The target was a bacterial MPN domain-containing protein. Its site centered on the helix carrying P61, Q64, L65, V68, R69 and R72, with a largely nonpolar patch around L28 and P78 beside it and a polar rim running from E95 to D102.

Target sequence: MRITIQKSEFEKIYNYALLQLPDEACGLIAGYDKEDGSREIRKVYLLTNTDHTNEHFSIDPREQLQAVREMRAEGLKPLGNWHSHPETPSRPSEEDKRLANDPNASYLILSLEEKEKPVLNAFHVESVNGDKVVRKEELVIVQEVENG

The starting design was a 67-residue minibinder with two helices: MESREEREEEIEEILIRVMGYLYKEYEKMKDKFSDEERKEFKNNFMEMFFIMLARAFEKLEEEEEEE

Predicted structure:
């Protein structure tokens, strides 16, 4: 699957994740599934990591419900979630895989392993006979103009 | 006469209320859970909401297509 994200929205994730160090930052993503089979991330939501650790994250249910109301008001579809890895690569950990139960979600991971060289990747996770299978999808950062 | 958008909004409001009650009950008892159990709850809370909402909206789409 080809997944696009507006550069301004990527920068929101990056800047917020830097501010949350040494903790993991997290949030939600929203946008559109297009008829050509691509996915467009139009808006990111920067939420509170209630675990307050550099190793895992949990999203506050109240913040999630508010973000969903905002997505609805703007006509955006929920597409998944994102979190940062302050000290590790942009790859799902074993815990990330275990907790990924929505095969339709895009799971975005931003690595700040090198803080000046952030790496954002998108993943899909399926359960096949009880095993989690991870697929890395191609994420492209685009300029804001063409999507209207 | 309700549009699909009005039906979707009603479903969303119902799910938000139900999930709100679930969260309140969790909050009353969360100190009885381990850190790992609390993390599991919050993750499941997050994903179950989106999964249920998507399935409900897919059902509405199917009903319109079956005219």
């Amino acid at each position: 699957m080809r997944i696009t994200i507006q550069k301004s929205e990527f920068e929101k994730i990056y800047n917020y994740a830097l501010l949350q160090l040494p903790d993991e930052a997290c949030g939600l993503i929203a946008g559109y599934d297009k008829e050509d089979g691509s996915r467009e991330i139009r808006k990111v939501y920067l939420l509170t990591n209630t675990d307050h650790t550099n190793e895992h994250f949990s999203i506050d249910p109240r913040e999630q419900l508010q973000a969903v109301r905002e997505m609805r008001a703007e006509g955006l579809k929920p597409l998944g979630n994102w979190h940062s890895h302050p000290e590790t690569p942009s790859r799902p950990s074993e815990e990330d895989k275990r907790l990924a139960n929505d095969p339709n979600a895009s799971y975005l991971i931003l690595s700040l392993e090198e803080k000046e060289k952030p790496v954002l990747n998108a993943f899909h996770v399926e359960s096949v006979n009880g095993d989690k299978v991870v697929r890395k999808e191609e994420l492209v950062i685009v300029q804001e103009v063409e999507n209207g | 006469m309700e549009s699909r958008e009005e039906r979707e909004e009603e479903i969303e409001e119902i799910l938000i209320r139900v999930m709100g009650y679930l969260y309140k009950e969790y909050e009353k008892m969360k100190d009885k859970f381990s850190d790992e159990e609390r993390k599991e709850f919050k993750n499941n809370f997050m994903e179950m909401f989106f999964i249920m909402l998507a399935r409900a909206f897919e059902k509405l789409e199917e009903e319109e297509e079956e005219e």

All structures here were computed, and every effect on binding is a call based on how a structure prediction model rated the interface, with nothing measured. Mutations were all in the binder, and each mutant was built on and compared with the baseline, the best design up to that point.

With N43F/F45L, predicted binding came out far weaker than for the starting design. Binder N43 had hydrogen-bonded to the backbone of target L99, which phenylalanine's side chain cannot do, and F45 had rested against target P61. The mutant could not be placed reliably, so either loss may have mattered.

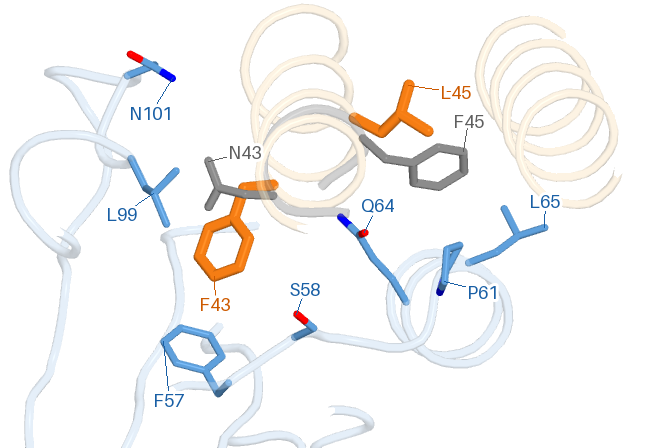
N43F/F45L near target P61 and L99, with old side chains in gray, new ones in orange and target residues in blue. Throughout, dashed lines are the polar contacts of just the one model drawn; some don't hold up in repeat predictions, and the text doesn't count them.

Our model suggested that E8Y/I16Q/E47Q/I51V severely hindered recognition of the target. Binder E8 had formed a salt bridge with target R72, I16 had touched L65 and R69, E47 had hydrogen-bonded to N101 and Y107, and I51 had met D102. No dependable pose emerged to show which change was costly.

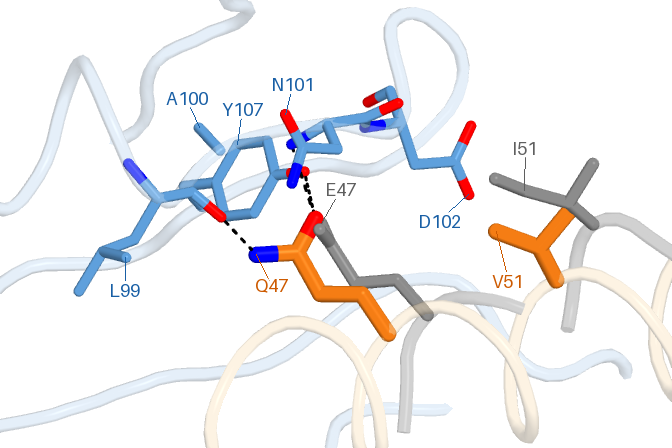
E47Q/I51V beside target N101, D102 and Y107.

Our model estimated that G20E/K39R boosted binding, and this became the baseline. In the binder's first helix, G20 had made no lasting contact, whereas glutamate formed a salt bridge with target R69. In the second, arginine kept lysine's pairing with target E95 and its contact with H56, trading L99 for D51. Both plausibly suited the local charges.

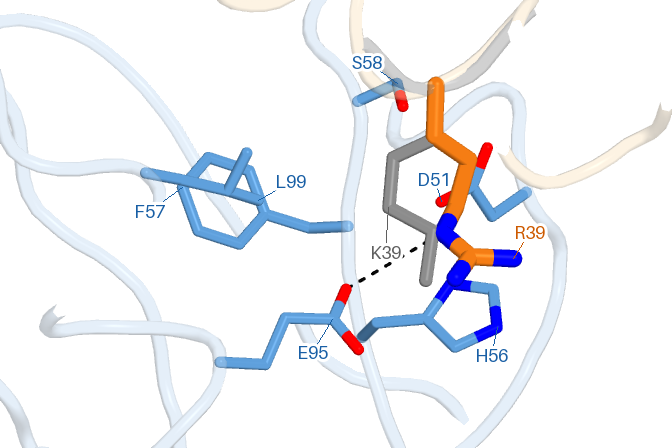
K39R among target D51, H56, E95 and L99.

The N43Y/F45T change was predicted to hurt binding badly, leaving no trustworthy pose. Binder N43's hydrogen bond to target L99 was again at stake, and threonine offered little to replace the ring of F45, which now lay across target P61 and L65.

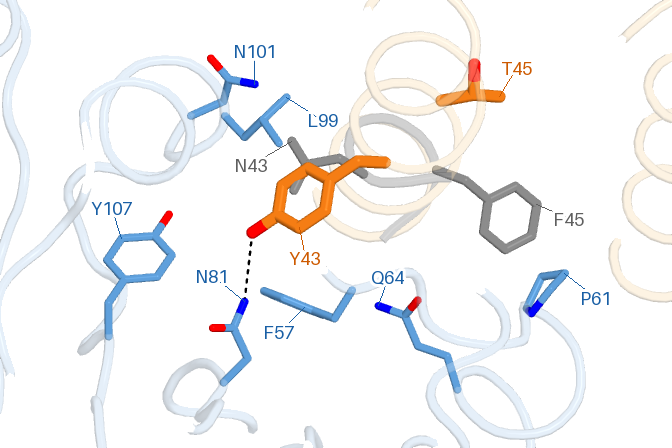
N43Y/F45T near target P61, Q64 and L99.

With F49L/F50M, computed binding came out stronger, and both mutations were kept. Binder L49 retained the ring's contacts with target L65 and V68 and added Q64. M50 stayed on target L28 and P78 but exchanged Q64 and V68 for M71 and G80. Flexible aliphatic side chains may have fitted this patch better than adjacent rings.

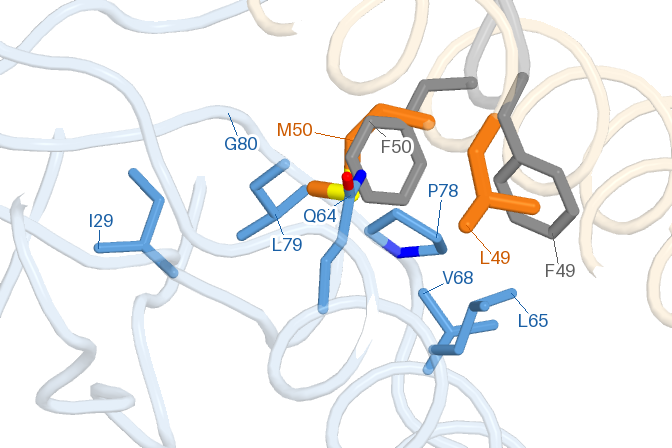
F49L/F50M beside target Q64, L65, V68, P78 and G80.

Our model suggested that M19E/R39K/N43F/E47H greatly impaired recognition, with no credible pose. Binder M19 had only grazed target L65, but R39 had paired with D51 and E95, N43 had bonded to L99, and E47 to N101 and Y107. Disturbing so much of the polar rim together was a likely cause.

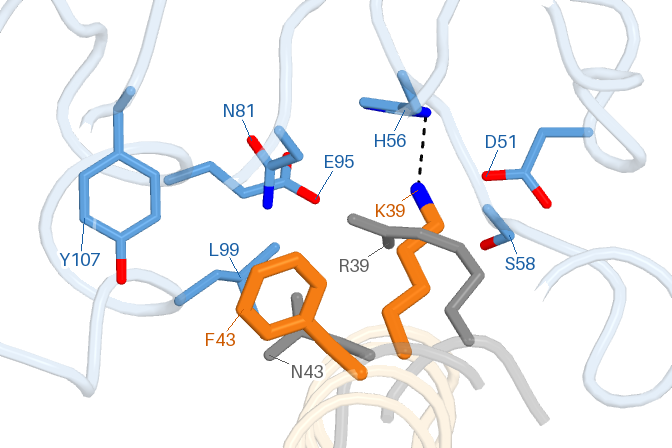
R39K/N43F near target D51, H56, E95 and L99.

Our model estimated that F45L/L49I diminished binding. Binder L45 lost the ring's contacts with target P61 and L65, while I49 left L65 and merely brushed Q64 and V68. Both remained hydrophobic, so reach and shape seemed to matter along the target helix.

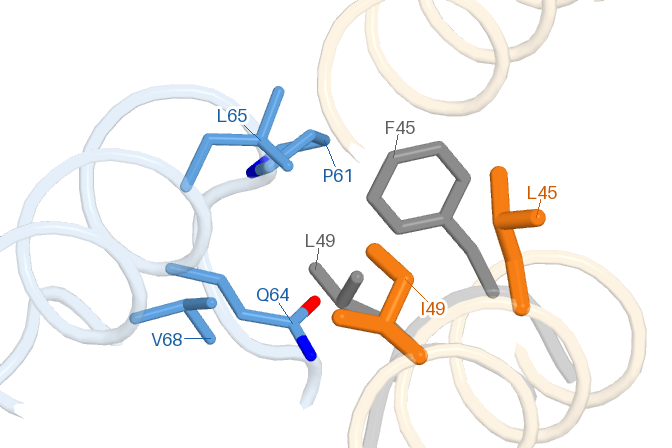
F45L/L49I facing target P61, Q64, L65 and V68.

The R39S/N43M/F45L/E47Q change was expected to hurt binding sharply. Binder S39 hydrogen-bonded to target D51 but gave up arginine's salt bridges, M43 moved from target L99 to target F57, and L45 again found no stable partner. Q47 still bonded to target N101 and Y107, which pointed toward the other mutations without proving it.

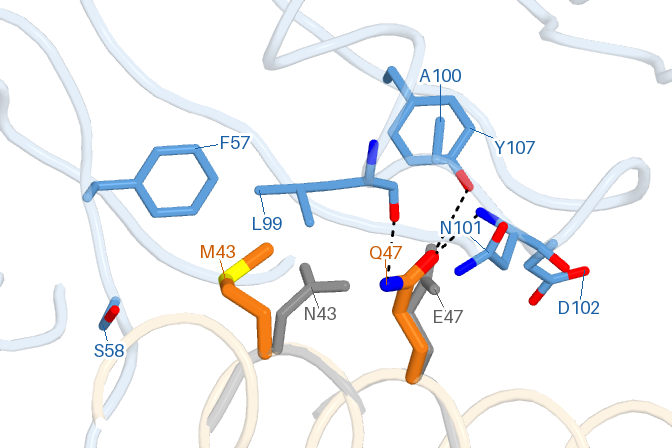
N43M/E47Q near target F57, L99, N101 and Y107.

With E13W/F45D/I51Q/E58L, predicted binding came out far weaker and the pose was uncertain. The mutations removed the acids that had paired with target R69 and R72 (binder E13) and K77 (binder E58), and altered the side chain touching D102. Aspartate at 45 also put a charge where a ring had covered target P61 and L65, probably a poor match.

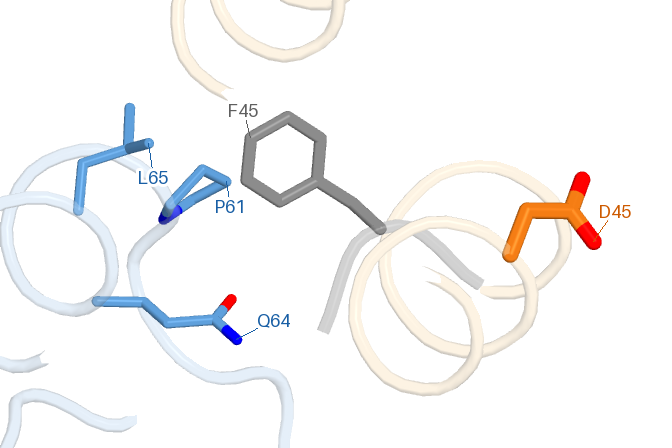
F45D, laid onto the baseline's pose, beside target P61, Q64 and L65.

Our model suggested that E9D/E20R/M46S/M50Y strongly hindered recognition, and it settled on no pose. Binder E9 had made a backbone hydrogen bond with target R72, and E20R put a positive charge where a salt bridge to R69 had been. Both binder methionines had contacted target L28, so shrinking one and making the other aromatic may have spoiled that packing.

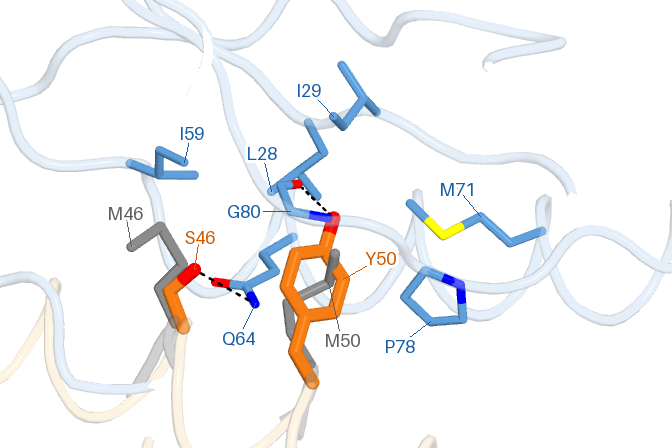
M46S/M50Y near target L28, I59, Q64, M71 and P78.

Our model estimated that E13L/R39E/E47D/L49F greatly diminished binding, again without a usable pose. Binder L13 could not pair with target R69 and R72, E39 brought an acid toward D51 and E95, and D47 had less reach toward N101 and Y107. The starting design had accommodated F49, making the polar changes likelier suspects.

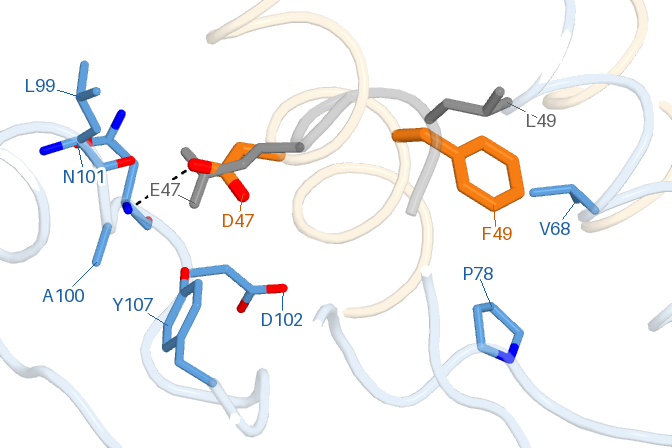
E47D/L49F near target V68, P78, N101 and Y107.

The E12S/I14P/M52L/E58D change was predicted to help binding and became the baseline. Binder S12 swapped a salt bridge with target R72 for a hydrogen bond, binder E8 and E9 settled against that arginine, and D58 preserved the pairing with target K77. Positions 14 and 52 had no consistent target contact before or after. The contacts did not clearly explain the gain, particularly as proline usually disrupts helices.

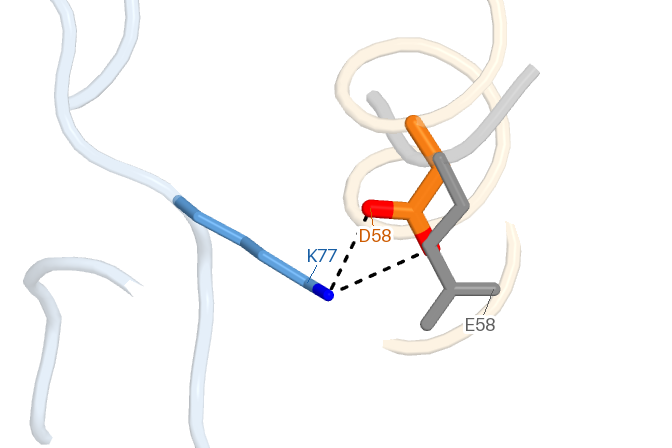
E58D next to target K77.

With E9N/E13R, modelled binding came out weaker. Binder N9 scarcely reached target R72, which E9 had lain against, and R13 lost glutamate's salt bridges with R69 and R72. Removing acids and adding a positive charge opposite these arginines probably accounted for it.

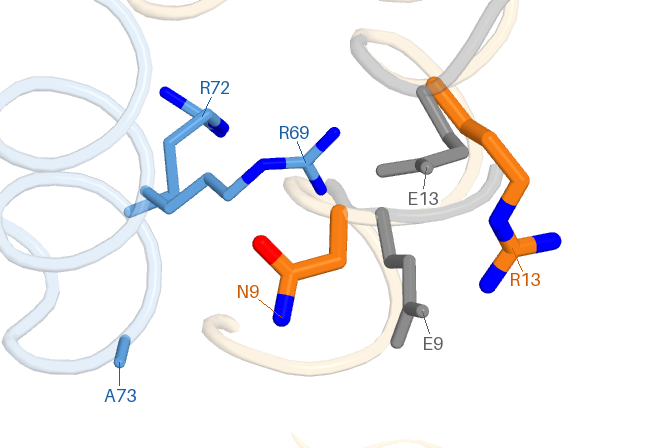
E9N/E13R facing target R69, R72 and A73.

Our model suggested that N43D/N44Q hindered recognition. Binder D43 still touched target L99 but lost the hydrogen bond to its backbone, while Q44 gave up only a marginal contact with N101. Aspartate has nearly asparagine's shape but no side-chain donor, so the amide seemed important.

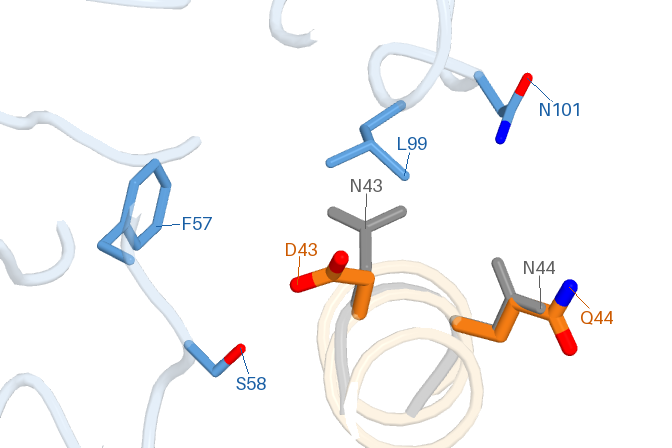
N43D/N44Q near target L99 and N101.

Our model estimated that M46T/L49W diminished binding substantially. Binder T46 held onto target Q64 but lost methionine's contacts with L28, I59 and N81. W49 left target L65 and spread onto L28, M71 and P78, while binder M50 lost L28 and M71. The large ring apparently crowded its neighbor out.

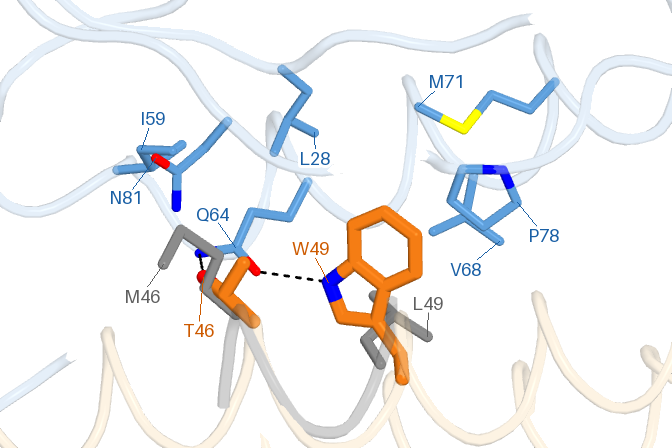
M46T/L49W among target L28, Q64, V68, M71 and P78.

The M46S/L49Q change was predicted to hurt binding. Both new side chains hydrogen-bonded to target Q64, but binder S46 lost L28, I59 and N81, and Q49 kept V68 while losing L65. The added polar bonds seemingly could not repay the lost packing.

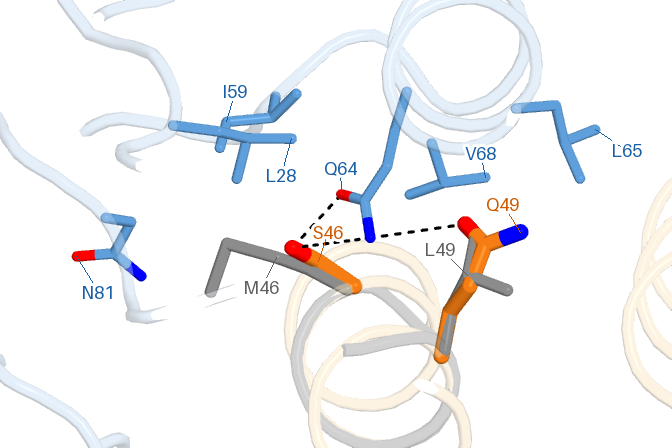
M46S/L49Q near target L28, I59, Q64, L65 and V68.

With I16F/L53I, predicted binding came out stronger, and both were kept. Binder F16 held isoleucine's contacts with target V68 and R69 and extended to R72, where a ring can lie against the arginine side chain. I53 added target P78 to leucine's contact with V68. Either or both may have filled out the interface.

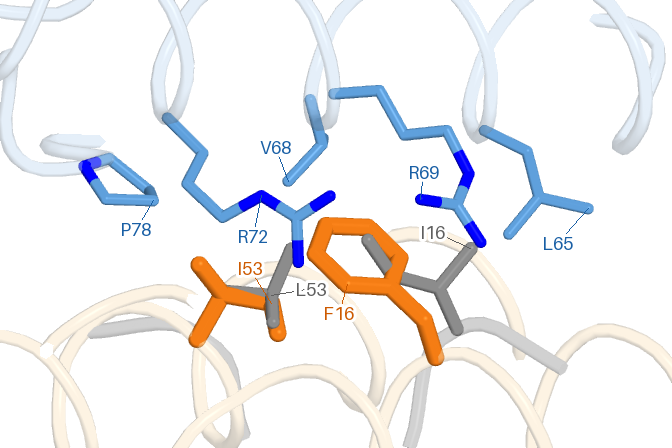
I16F/L53I beside target V68, R69, R72 and P78.

That mutant was the best overall, with a confidently modelled interface and far better predicted binding than the start. It carried E12S/I14P/I16F/G20E/K39R/F49L/F50M/M52L/L53I/E58D.

Final sequence: MESREEREEEISEPLFRVMEYLYKEYEKMKDKFSDEERREFKNNFMEMLMILIARAFDKLEEEEEEE

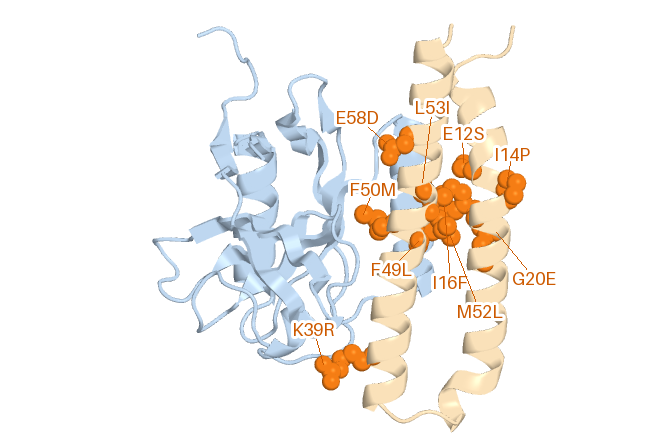
The final complex, with the target pale blue, the binder pale orange and side chains that differ from the start as orange spheres.

Since mutations always came in groups, the preferences at single positions remained inferences. The predictions favored a hydrophobic center on the binder: F45 over target P61 and L65, long, flexible methionines at 46 and 50 reaching L28, and L49 and I53 against V68. Around it they favored matched charges, with binder E13 and E20 facing target R69 and R72, F16 alongside them, R39 facing E95, and an acid at 58 facing K77. At the polar rim they favored binder N43 bonding to the backbone of target L99, and retained E47 against N101 and Y107.

They argued against replacing binder N43 or F45, since every mutant that did so lost predicted binding. Also disfavored were short polar residues at 46, isoleucine, tryptophan or glutamine at 49, and charge reversals at 13, 20 or 39.